A binder for this site on a GntR family transcriptional regulator has to grip strands and loops rich in carboxylates and amides, groups already well served by water, with only scattered nonpolar side chains to pack against. All structures and binding outcomes described here were computed rather than measured.

Target sequence: MAEIGKYNVLKVVKDLDFGLYLDGGEELGEILIPRRYVPVNCTVGNELEVFIYLDSEDRLIATTEMPEATVGEFAFLEAVSVSKVGAFLNWGLPKDLLVPFREQKMDIEKGKKYVVYIYLDDESRRIAGSTKIEKFLDNLPPNYHVGQQVDLMVFNQSELGYKAIVNGMHTGIIYDNEVFRNLKKGEKIKGYIKKVREDDKIDLVLEKPGYGKVDGIAQALLERLKKANGFIDITDKSPADEIARRLGISKKNFKKAVGALYKQKIITIEAGGIRLLE

Starting binder, a 67-residue minibinder: SALLRFIQDAIMFLRRLMKELRRMYRAAMKAGGEDEEEFQKEYVRIMKFLQRESKRLERLEKELEAQ

The binder used two helices. On the first, R16 and K19 paired with target D151 and E73, while R22 and R26 converged on target E49. On the second, Y43 and Q51 hydrogen-bonded to that same glutamate, and K48 paired with target E47. Each variant was made from, and compared with, the best design so far, called the template.

A2E + R45E ranked better than the starting design and became the template. Neither binder position had held a steady target contact. E2 still had none, and E45 put a negative charge near target E47, so the local contacts did not explain the gain. Elsewhere, binder D9 gained a hydrogen bond to target Q148, binder R5 shifted from target N143 to H145, and binder R16 lost its hydrogen bond to target N167, suggesting an indirect effect.

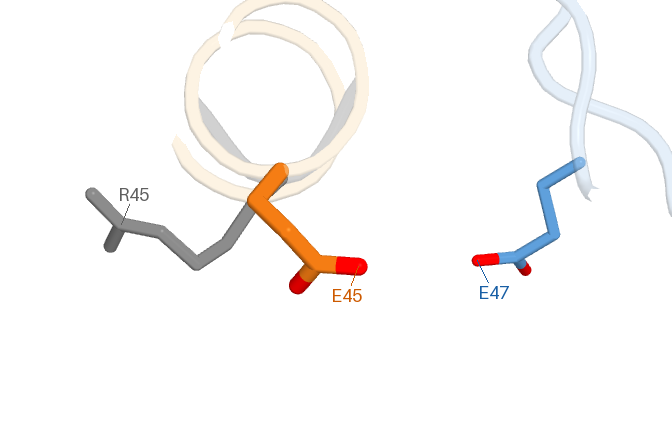
Binder R45E beside target E47, with the old side chain gray, the new one orange and the target residue blue. Each close-up shows one of several predicted models, with close polar atoms joined by dashes; only those that persist from model to model count as bonds in the text.

With M12V + Q51L, computed binding went down sharply, and the template was kept. Binder M12 had rested against target N167, and binder Q51 had hydrogen-bonded to target E49. The variant could not be placed reliably, leaving its contacts unknown. Valine is shorter than methionine and less suited to a helix, while leucine's side chain cannot hydrogen-bond, so either mutation could have contributed.

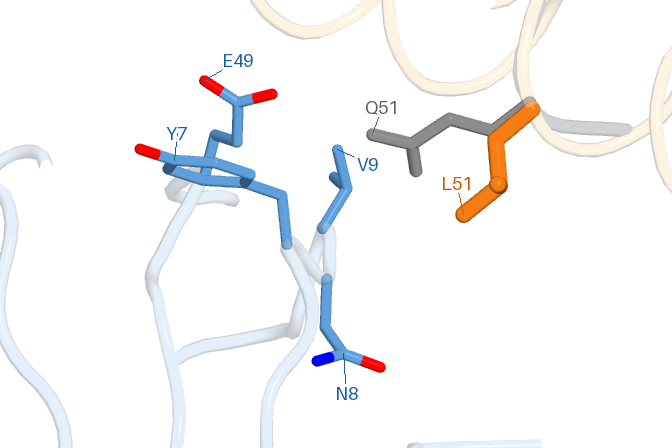
Binder Q51L laid onto the template's pose, with target Y7, N8, V9 and E49.

E65V was expected to enhance affinity and was carried forward. Near the end of the binder's second helix, the glutamate had only grazed target L140, whereas valine packed against it. A nonpolar partner probably suited that leucine because it could be buried without stripping water from a charge.

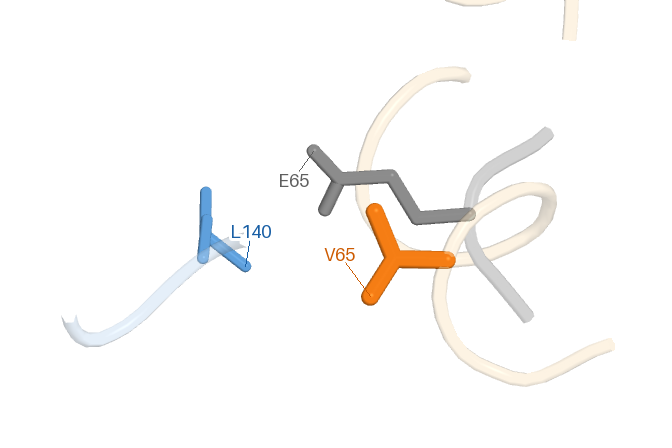
Binder E65V with target L140.

M12V + R23P ranked far worse and was discarded. Binder M12 had lain against target N167 and binder R23 had brushed target M66, but the variant had no dependable docking arrangement. Proline lacks the backbone NH and could have distorted the first helix. The recurrence of M12V in a large loss also cast suspicion on valine, without isolating it.

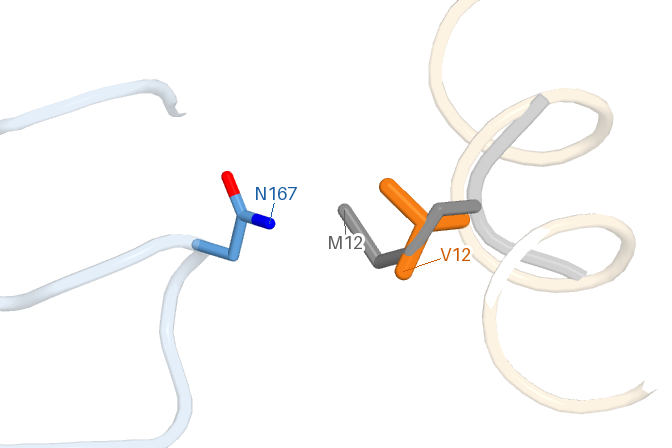
Binder M12V superimposed on the template's pose, with target N167.

S1N + R23L + Q40S left computed binding about level, so the template stood. Binder residue 1 hydrogen-bonded to target N143 through its backbone with either side chain. Binder L23 made fuller contact with target M66 than arginine had, while the short S40 lost glutamine's hydrogen bond to the backbone of target E47. These changes may have cancelled, or each may have mattered little.

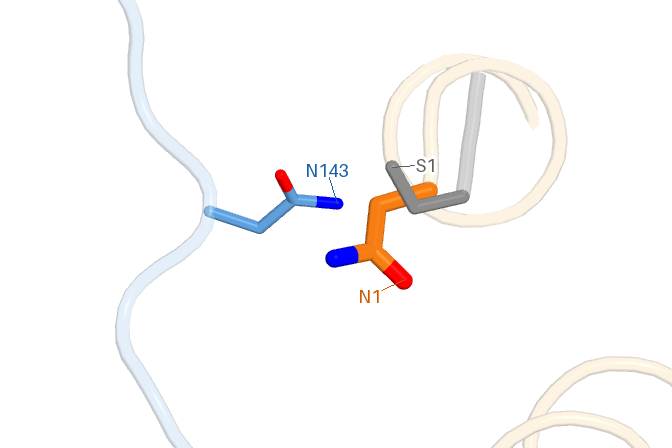
Binder S1N with target N143.

The variant S1D + R5L + R16Q was expected to be a weaker binder and was set aside. Binder D1 lost the backbone hydrogen bond to target N143, although L5 leaned on that asparagine as arginine had. Binder Q16 only skimmed target D151, where R16 had formed a salt bridge. Losing that charge pair was a plausible cause, though inseparable from the amino-terminal changes.

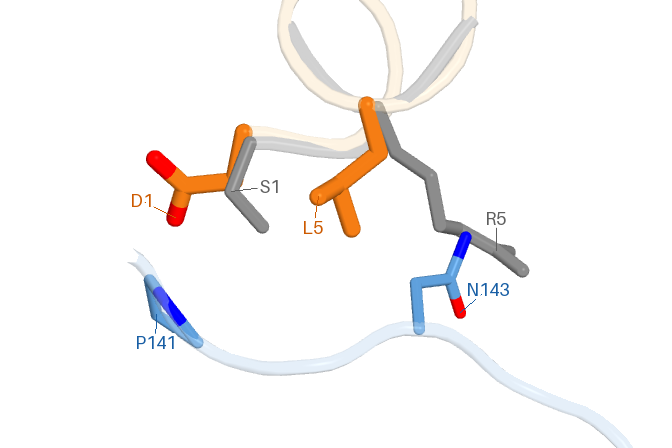
Binder R5L and S1D with target P141 and N143, the template laid onto the variant's pose.

R22K alone sent computed binding far down, and the template retained arginine. From the first helix, binder R22 had formed a salt bridge with target E49 while packing against it and target Y7 and M66. Lysine preserved the charge, yet no reliable complex emerged. The site therefore appeared to need arginine's reach and flat guanidinium, which offers a packing face together with several hydrogen-bond donors.

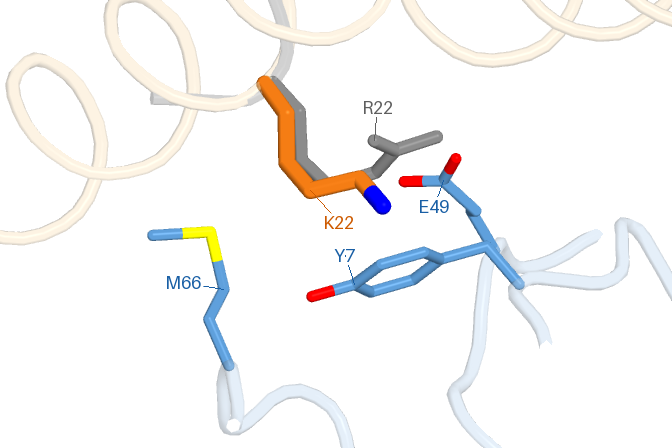
Binder R22K laid onto the template's pose, with target Y7, E49 and M66.

R22N + K55N ranked far worse and was dropped. Short, neutral asparagines replaced binder R22, the partner of target E49, and binder K55, which had formed a salt bridge with target E3. Placement was too uncertain to assign new contacts. Given the lysine result, losing R22 may have been enough, so the worth of K55 remained unresolved.

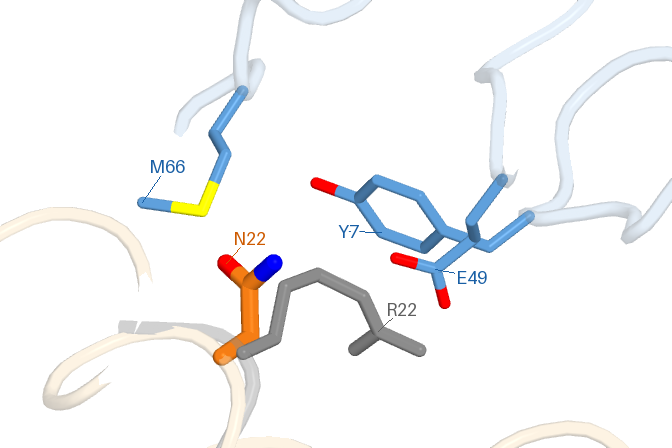
Binder R22N superimposed on the template's pose, with target Y7, E49 and M66.

M47I + Q51L + R59A was expected to be a stronger binder and became the template. In the preceding template, binder M47 had only lightly touched target V9 and E49, and binder Q51 had by then been merely brushing those residues and target Y7. Now I47 settled against target E49 and L51 against target N8, while binder position 59 had no steady contact before or after. Closer packing of the second helix on the strands was a likely explanation, although no mutation was isolated. Leucine's acceptance here also pointed toward M12V as the trouble in their earlier pairing.

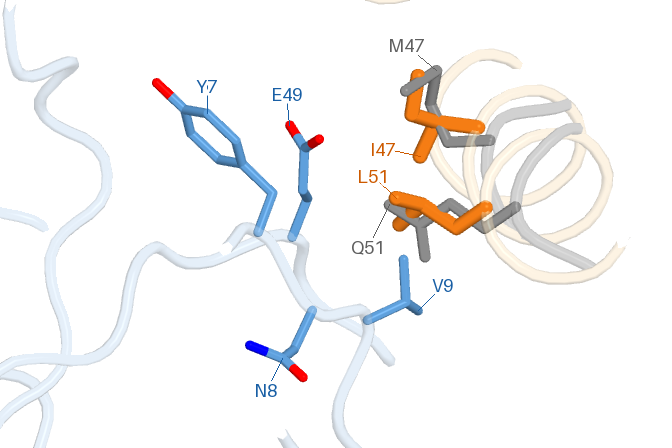
Binder Q51L and M47I with target Y7, N8, V9 and E49.

Q8N + R16K + E61R ranked about the same and was not adopted. Binder K16 kept the salt bridge to target D151 and stayed near the like charge of target K190, but lost the hydrogen bond to target N167 that R16 made in this template. Binder N8 packed more fully against target M169, and binder position 61 traded a glancing contact with target L140 for one with M169. Elsewhere, binder E37 and Q40 lost hydrogen bonds, while Q40 met target P39 and binder R5 bonded to the backbone of target N143, with little net effect.

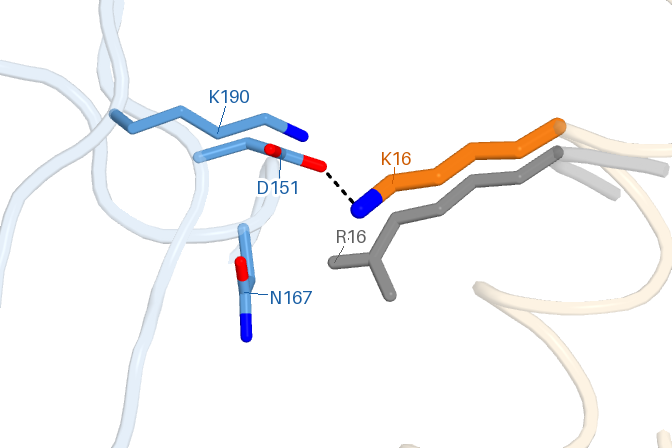
Binder R16K with target D151, N167 and K190.

L4E + E58I was expected to reduce affinity, leaving the template unchanged. Binder residue 4 stayed in marginal contact with target N143, and binder residue 58 had no persistent partner in either form. The contacts did not account for the loss.

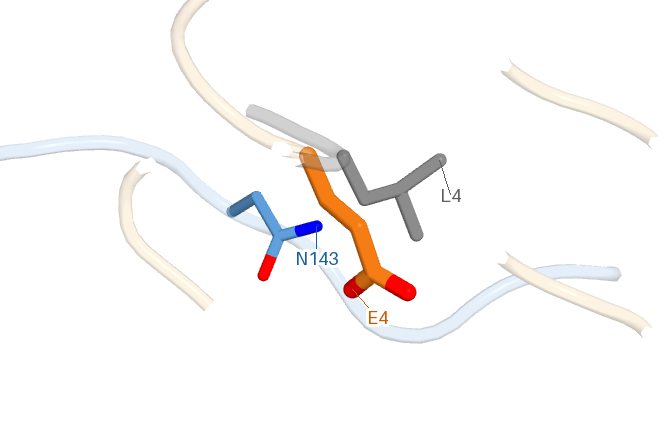
Binder L4E with target N143.

For R16K + I47M, computed binding was essentially unchanged, and neither mutation was kept. Binder K16 again paired with target D151 without bonding to target N167, suggesting that charge was the main requirement there. Binder M47 packed against target E49 as isoleucine had, so the earlier gain probably owed more to Q51L or R59A than to M47I.

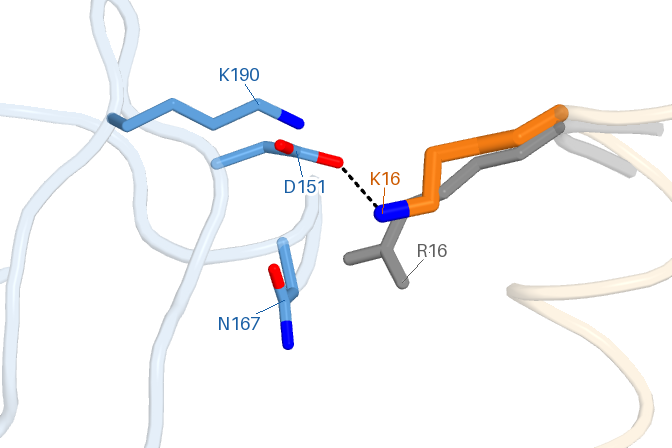
Target D151, N167 and K190 around binder R16K.

R16K + R23P + R26A ranked worse and was not carried forward. Binder R26 had formed a salt bridge with target E49, hydrogen-bonded to the backbones of target E49 and T64, and packed against T64 and M66. Alanine kept only a faint touch on M66. Binder K16 behaved as before, P23 rested on target M66, I47 gained contact with target V9, and Q40 lost its bond to the backbone of target E47. Removing R26 was a likely cost, possibly compounded by proline in the helix. Since this proline variant still docked, M12V looked more suspect in the earlier M12V + R23P.

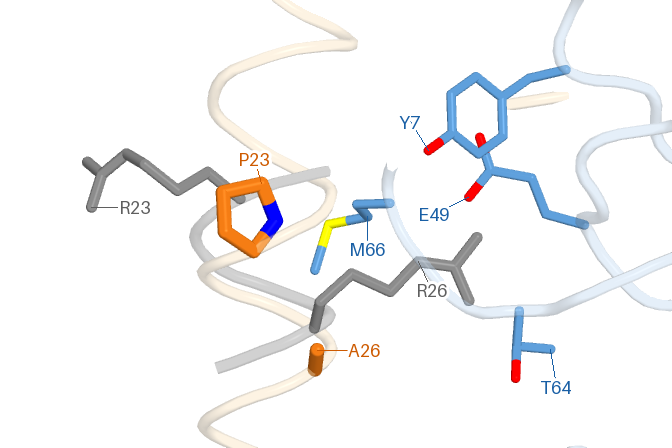
Binder R26A and R23P with target Y7, E49, T64 and M66.

Computed binding went down steeply with Y43K + E58M, and the template was retained. Binder Y43 had both packed against and hydrogen-bonded to target E49. Lysine offered a salt bridge instead, but binder R26 lost its own bridge to E49 and its bonds to the target backbone. Binder Q40 picked up contact with target P39, and position 58 remained without a steady partner. Lysine may have competed with R26 for the carboxylate, or the tyrosine ring may have been needed to organize the site, though an effect of E58M could not be excluded.

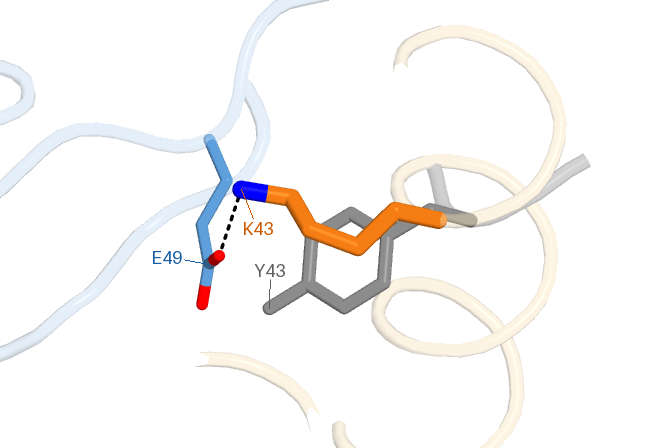
Binder Y43K with target E49.

M12L ranked level with the template and was not adopted. Binder L12 lay against target N167 as methionine had, and binder R5 gained a hydrogen bond to the backbone of target N143. Sulfur thus seemed dispensable, and the valine variants may have suffered from shorter reach or branching close to the helix backbone.

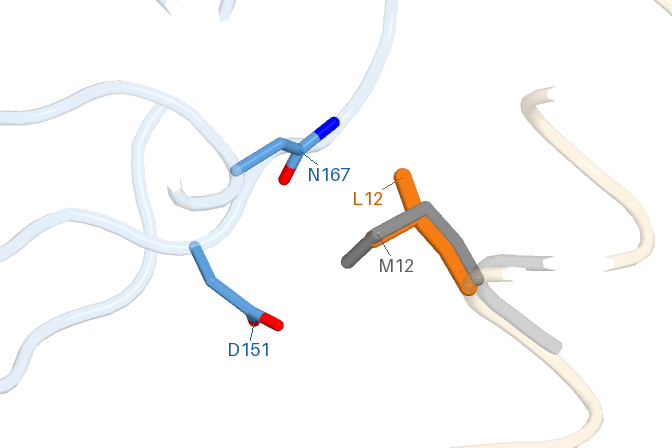
Binder M12L with target D151 and N167.

The best design overall carried A2E + R45E + M47I + Q51L + R59A + E65V. It ranked far better than the start, and its interface was predicted with confidence.

Final sequence: SELLRFIQDAIMFLRRLMKELRRMYRAAMKAGGEDEEEFQKEYVEIIKFLLRESKRLEALEKELVAQ

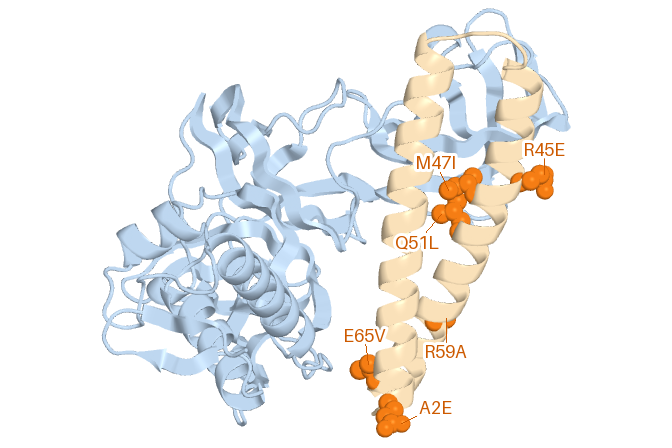
The final complex, with the target pale blue, the binder pale orange and side chains that differ from the start as orange spheres.

The predictions favored a binder that surrounded target E49 with arginines at 22 and 26 and tyrosine at 43, the evidence being most direct for R22. They also favored a positive charge at binder position 16 facing target D151, with lysine or arginine serving, and methionine or leucine at 12 against target N167. Nonpolar packing completed the preferred surface: valine at 65 on target L140, isoleucine or methionine at 47, and probably leucine at 51 on target N8. Binder K19, K48 and K55 supplied salt bridges to target E73, E47 and E3, though none was tested alone. The predictions argued against replacing R22, even with lysine. From combined mutations, they also cautioned against valine at 12, a neutral residue at 16, proline within the first helix, shortening R26, and exchanging Y43 for another positive charge beside target E49.